# Binding an ArsR-family regulator with a helical minibinder

The target is an ArsR-family transcriptional regulator from Coprothermobacter, or possibly one domain of it. Its site combines a helical surface of mostly small residues with a neighbouring patch rich in arginine and lysine.

Target sequence: MSDYSNEQLLKDEMLVCNLADFFDIFGDTSRIKILLALHDKSLPVSSIAELTGLSASAVSHHLSLLRGRRVVKVERKGKYRVYELDDDHVSSVLKMAISHIQEVK

Starting binder: SEEDDNEYLEELIRFELRYIRKKGSTASSAEFFLRFIYEEIEELGIEEPSEELLALMEEFRELIEEIKRAEQ

Here is the predicted structure of the unmutated complex.
Amino acid sequence: MSDYSNEQLLKDEMLVCNLADFFDIFGDTSRIKILLALHDKSLPVSSIAELTGLSASAVSHHLSLLRGRRVVKVERKGKYRVYELDDDHVSSVLKMAISHIQEVK
Amino acid sequence: SEEDDNEYLEELIRFELRYIRKKGSTASSAEFFLRFIYEEIEELGIEEPSEELLALMEEFRELIEEIKRAEQ
């Protein structure tokens, strides 16, 4: 349970910086496409590239960054290395943002 | 299996070779991709890369050199 008051959140400089860094993930069109491709899916790099229209070079670059930030994880599935979202919070943020954007239309 | 891991990387390199030959790339982006392949070899624990995988990596390295020459 998060029990942080607004005053405690404001004083927690590390949290505020980490929160800003987290939202930076969503400030790139290519990363958004990759995150959307991985919504409720586990996919190898080439499949992500096909779905997004990006090169495997671009996809692997963004996946390395996302993996380092623990936004995505990689695991072996059969003969493939597949990527998926590391937790449900990223998916939830995307859903909320999409809902907001569609409501404002 | 190590054979499956080799095939996975071979397919990925073939995909990117086709992409770059059709749509182009920068030397920097292509170099990152090749480094990514080396890192995957380590993470997958491939002790003896297949002859085909090594050939595809060399083909890709040659493509990087072509891109560098075009960029001057």

All structures here come from modelling, and all binding outcomes are predictions drawn from them, not measurements. Mutations are always in the 72-residue binder, and each mutant is compared with the template, the best design so far.

## The edges of the interface

Problem: Quick sanity check on Glu11Met + Phe32Leu: predicted gain, loss, or wash?

Solution: A large loss. In the template, Glu11 forms a salt bridge with target Lys79, and Phe32 rests against target His61. The mutant gives up both charge and ring, and its binding position is uncertain.

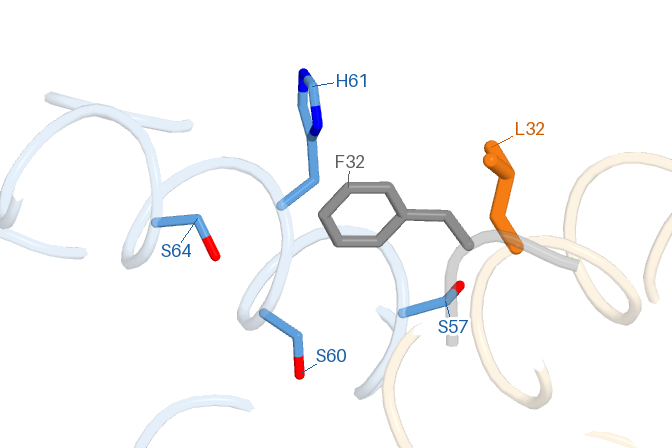
Phe32Leu near target Ser57, Ser60, His61 and Ser64, with the old side chain gray, the new one orange and the target blue. Dashes in these pictures mark polar contacts in a single prediction; the text goes by what most predictions agree on, which may be fewer bonds.

Problem: Can Asp4Tyr + Tyr19Glu be expected to out-bind the template?

Solution: No, it falls far short, with no reliable placement. Asp4 lies against target Lys79, and Tyr19 covers target Leu54 and Ser55. Glutamate is probably a poor substitute for that ring, though either mutation could be responsible.

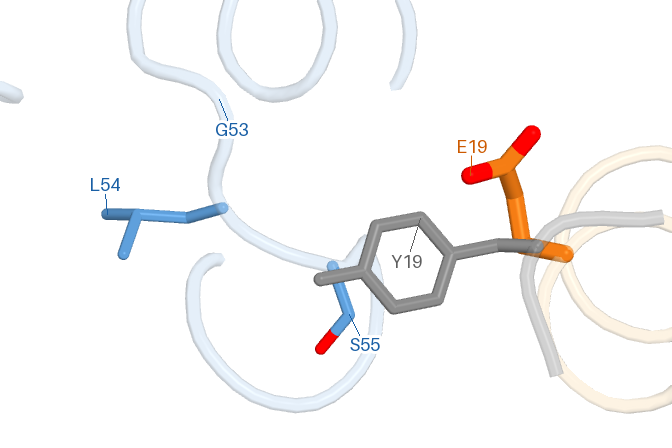
Tyr19Glu beside target Gly53, Leu54 and Ser55.

Problem: Is Tyr19Trp + Leu44Met predicted to bind worse?

Solution: No, better, and it becomes the template. Tryptophan keeps the contacts with target Leu54 and Ser55 and reaches Gly53, while methionine, like leucine, lies against target Arg81. A broader ring and a more flexible chain may both help.

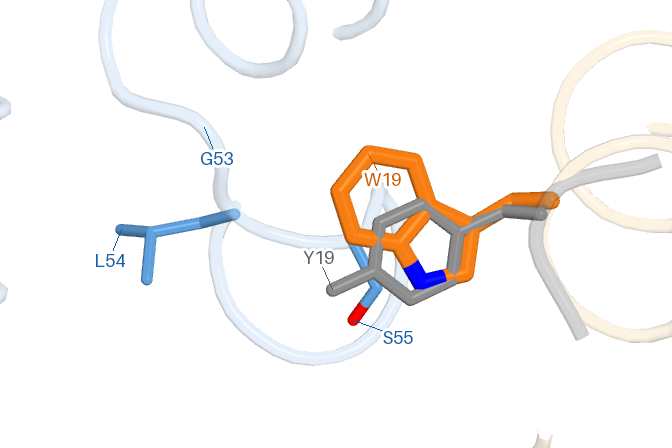
Tyr19Trp beside target Gly53, Leu54 and Ser55.

Problem: Is Lys22Glu + Ser29Ala a predicted gain, loss, or wash?

Solution: A wash, so neither mutation is kept. Position 22 has no lasting target contact with either charge, and position 29 only grazes target Ser57 before and after.

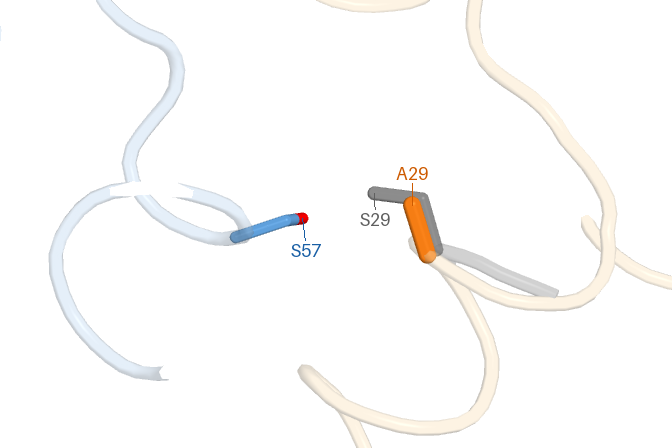
Ser29Ala near target Ser57.

## Helix 1 and the basic patch

Problem: Can Leu12Arg + Glu43Ile out-bind the template in the model?

Solution: No, it falls far short and finds no convincing position. Leu12 makes a nonpolar contact with target Val45, an unlikely home for arginine. Isoleucine also cannot replace the salt bridges from Glu43 to target Arg67 and Arg81.

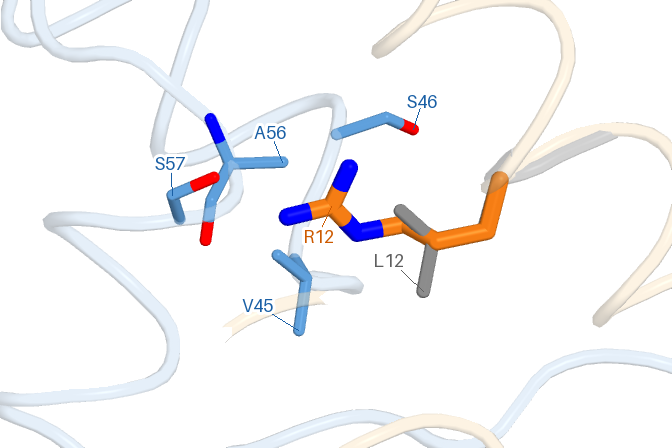
Leu12Arg, laid onto the template's pose, with target Val45, Ser46, Ala56 and Ser57.

Problem: Is Asp4Gln + Glu43Asn expected to bind worse?

Solution: Yes, much worse, with no dependable pose. Both mutations put neutral amides where acids face target Lys79, Arg67 and Arg81, which suggests that polarity alone does not satisfy this patch.

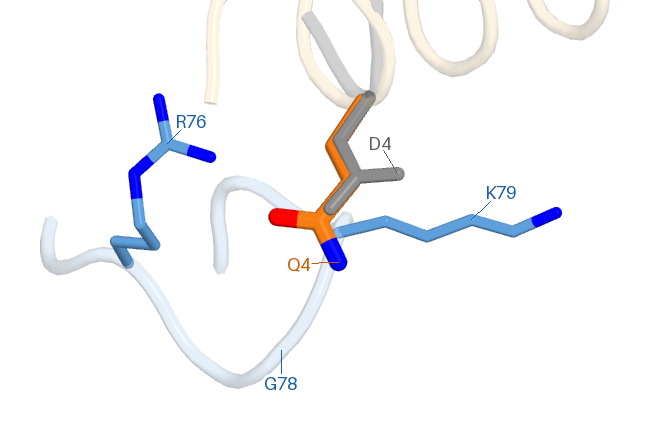
Asp4Gln, laid onto the template's pose, with target Arg76, Gly78 and Lys79.

Problem: Quick check on Asp4Val + Leu12Phe: predicted gain, loss, or wash?

Solution: A large loss, and the complex is poorly defined. Valine removes the acid beside target Lys79. Phenylalanine keeps position 12 nonpolar but may be too bulky against target Val45.

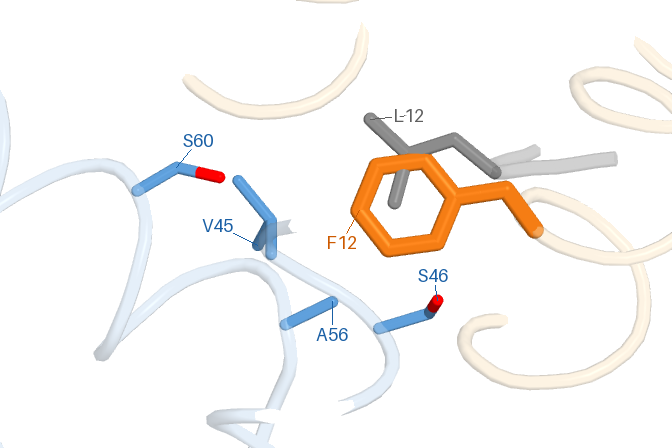
Leu12Phe among target Val45, Ser46, Ala56 and Ser60.

Problem: Can Asp4Ser + Phe15Tyr be expected to beat the template?

Solution: No, it falls far short. Ser4 still touches target Lys79, though without a charge. Phe15 lies across target Ser46, Ala49, Glu50 and Ala56, whereas tyrosine loses Ser46, perhaps because its hydroxyl shifts the ring.

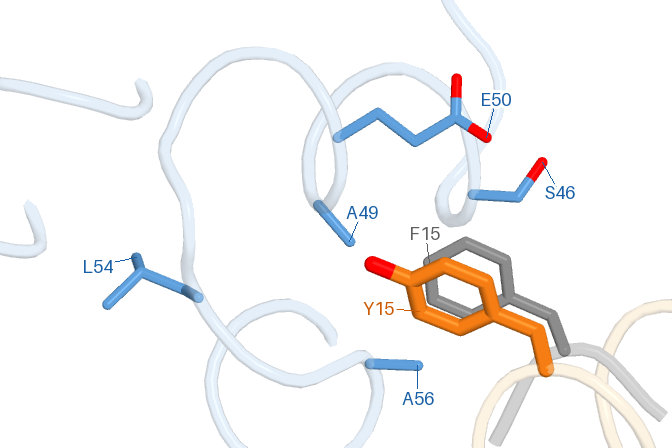
Phe15Tyr among target Ser46, Ala49, Glu50, Leu54 and Ala56.

## Around target Ser57 and Arg76

Problem: Is Glu16Ser + Phe32Asn predicted to bind worse?

Solution: Yes, much worse, with no trustworthy placement. Glu16 hydrogen-bonds to the backbone of target Ala56 and Ser57 and to the Ser57 side chain. Serine is probably too short for this, and asparagine removes the ring against target His61.

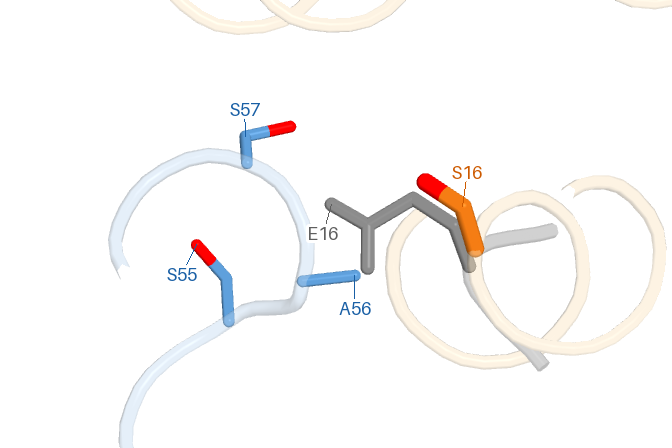
Glu16Ser beside target Ser55, Ala56 and Ser57.

Problem: Is Asp5Ser + Ser29Ala a predicted gain, loss, or wash?

Solution: A gain, and both mutations enter the template. Position 5 trades a salt bridge with target Arg76 for a hydrogen bond, while Ala29 still just brushes target Ser57. The earlier tie involving Ser29Ala points tentatively to Asp5Ser, but the contacts do not explain the benefit.

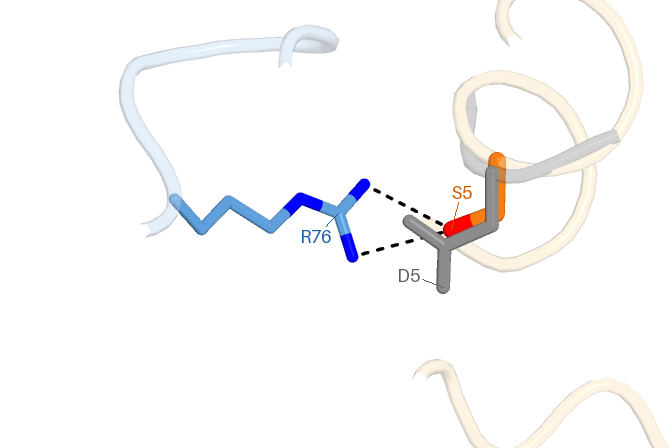
Asp5Ser beside target Arg76.

Problem: Can Phe32Gln + Phe36Ile out-bind the template in the model?

Solution: No, it falls far short and has no settled pose. Two helix 2 rings disappear: Phe32 against target His61, and Phe36 against target Val45 and Ser60. The smaller replacements probably leave this surface poorly covered.

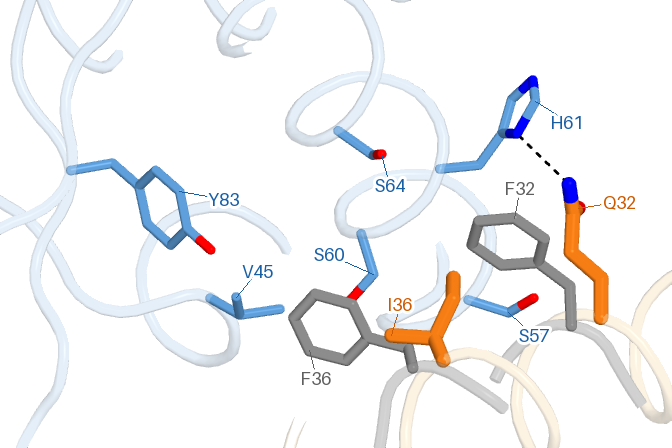
Phe32Gln + Phe36Ile with target Val45, Ser57, Ser60, His61, Ser64 and Tyr83.

Problem: Is Glu16Met + Phe33Met expected to bind worse?

Solution: Yes, much worse, and its position is unresolved. Glu16 and Phe33 both meet target Ala56 and Ser57. Methionine offers length, but neither the carboxylate's hydrogen bonds nor the ring's flat face.

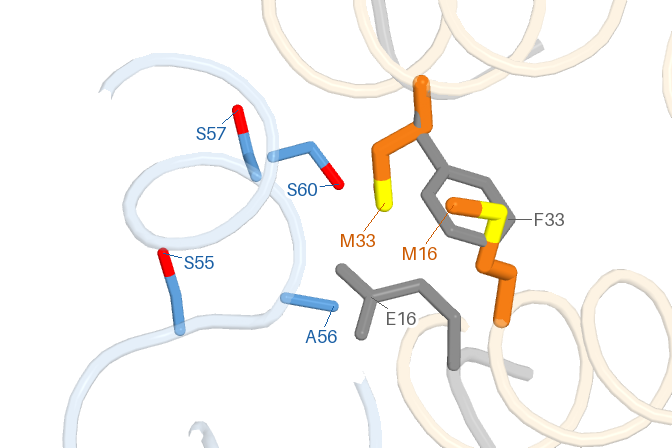
Glu16Met + Phe33Met with target Ser55, Ala56, Ser57 and Ser60.

## The periphery and the two helical faces

Problem: Quick check on Lys23Asn + Pro49Glu: predicted gain, loss, or wash?

Solution: A gain, and this becomes the template. Neither position holds a target contact before or after, and Trp19 even loses touch with target Gly53. The contacts offer no explanation, although a more negative binder might suit the basic patch.

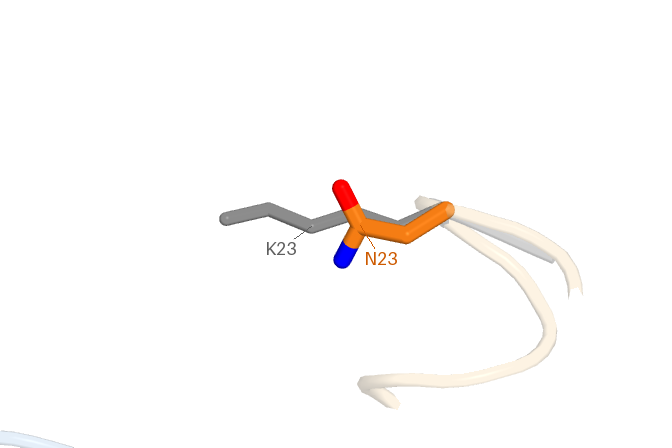
Lys23Asn, with no target residue near enough to draw.

Problem: Can Phe15Val + Glu43Met be expected to out-bind the template?

Solution: No, it falls far short, without a reliable pose. Valine is probably too small to span target Ser46, Ala49, Glu50 and Ala56 as Phe15 does, and methionine cannot form salt bridges with target Arg67 and Arg81.

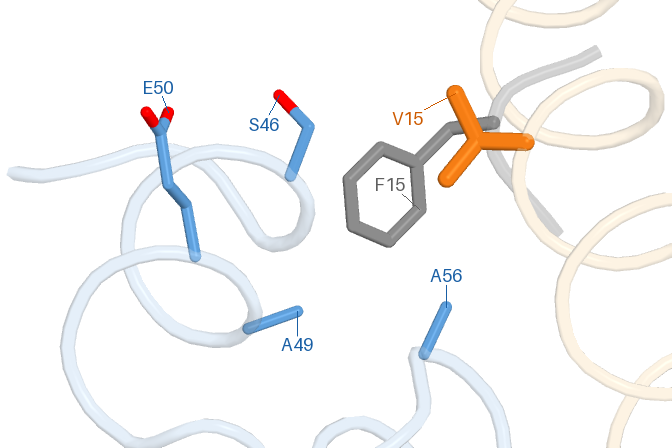
Phe15Val among target Ser46, Ala49, Glu50 and Ala56.

Problem: Is Trp19Phe + Met44Leu predicted to bind worse?

Solution: Yes, much worse. Phe19 still covers target Leu54 and Ser55, and Leu44 keeps methionine's contact with target Arg81 and backbone hydrogen bond to Arg76, while lying more closely on Arg76. However, binder Tyr8 shifts toward target Pro44, losing its packing and backbone hydrogen bond with Arg81, and Glu11 loses its salt bridge to target Lys79. That rearrangement may be the cost.

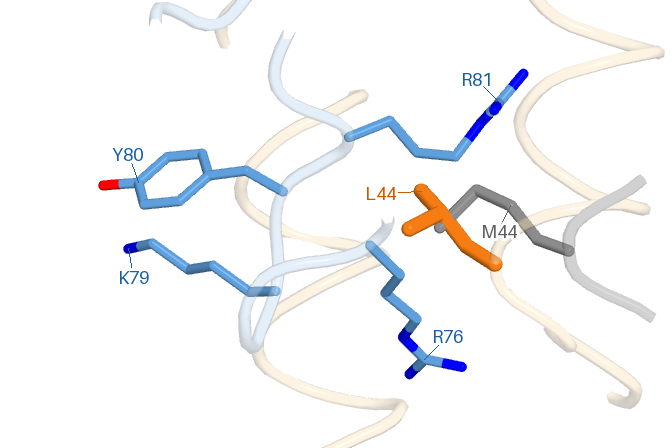
Met44Leu beside target Arg76, Lys79, Tyr80 and Arg81.

Problem: Is Glu16Asp + Phe36Leu a predicted gain, loss, or wash?

Solution: A large loss, with no clear placement. Aspartate keeps the charge but may not reach the backbone of target Ala56 and Ser57. Leucine stays nonpolar but offers less surface to target Val45 and Ser60.

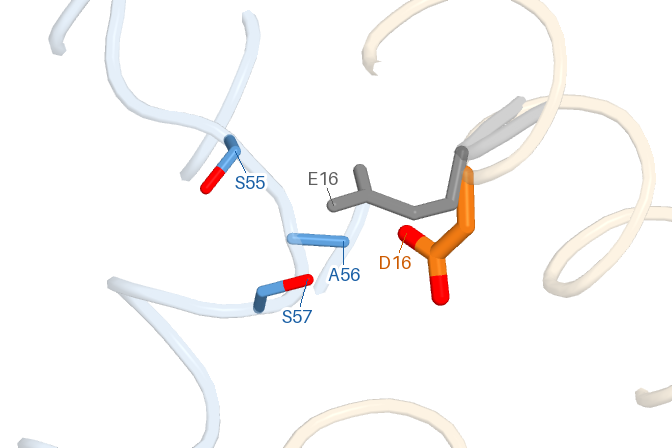
Glu16Asp, laid onto the template's pose, with target Ser55, Ala56 and Ser57.

Problem: Can Trp19Tyr + Met44Phe out-bind the template in the model?

Solution: No, it falls far short. Tyr19 adds a hydrogen bond to the backbone of target Gly53, and Phe44 spreads over target Arg76, Lys79, Tyr80 and Arg81. Yet binder Tyr8 again leaves target Arg81, and Glu11 loses its bridge to Lys79. The new contacts apparently do not make up for these.

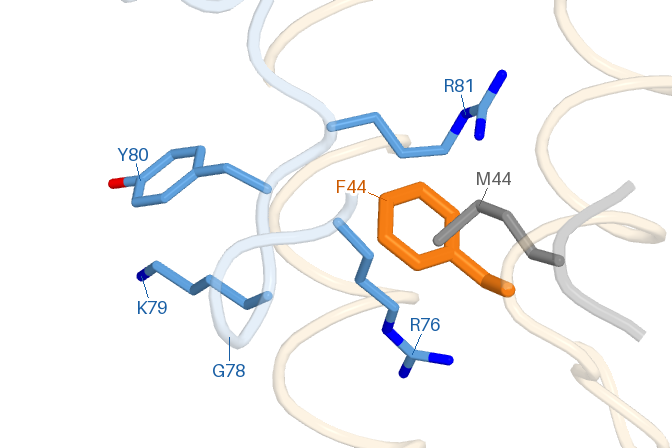
Met44Phe among target Arg76, Gly78, Lys79, Tyr80 and Arg81.

## What this target wants

The best design carries Asp5Ser + Tyr19Trp + Lys23Asn + Ser29Ala + Leu44Met + Pro49Glu. It is predicted to bind far better than the starting binder, through a confidently modelled interface.

Final binder: SEEDSNEYLEELIRFELRWIRKNGSTASAAEFFLRFIYEEIEEMGIEEESEELLALMEEFRELIEEIKRAEQ

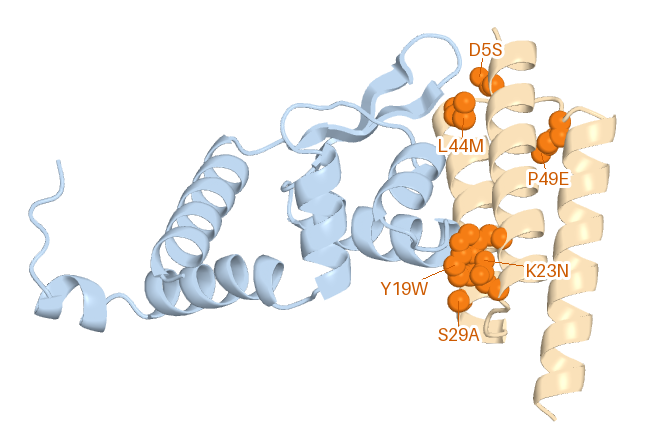
The final complex, with the target pale blue, the binder pale orange and the mutated side chains as orange spheres.

Because mutations come in pairs, individual preferences are inferences. On the target's helical surface, the predictions favor phenylalanine at binder positions 15, 32, 33 and 36, leucine at 12 and tryptophan at 19. They also favor a full-length glutamate at 16, hydrogen-bonded to target Ala56 and Ser57.

At the basic patch, they favor Asp4 and Glu11 near target Lys79, Glu40 facing Arg81, and Glu43 bridging Arg67 and Arg81. Flexible Met44 appears to fit here while leaving binder Tyr8 against target Arg81. Position 5 does not seem to need a charge.

The predictions argue against neutralizing positions 4, 11 or 43, shortening Glu16, replacing the phenylalanines, or putting charge or bulk at 12. They also disfavor gaining local contacts at the expense of those made by Tyr8 and Glu11.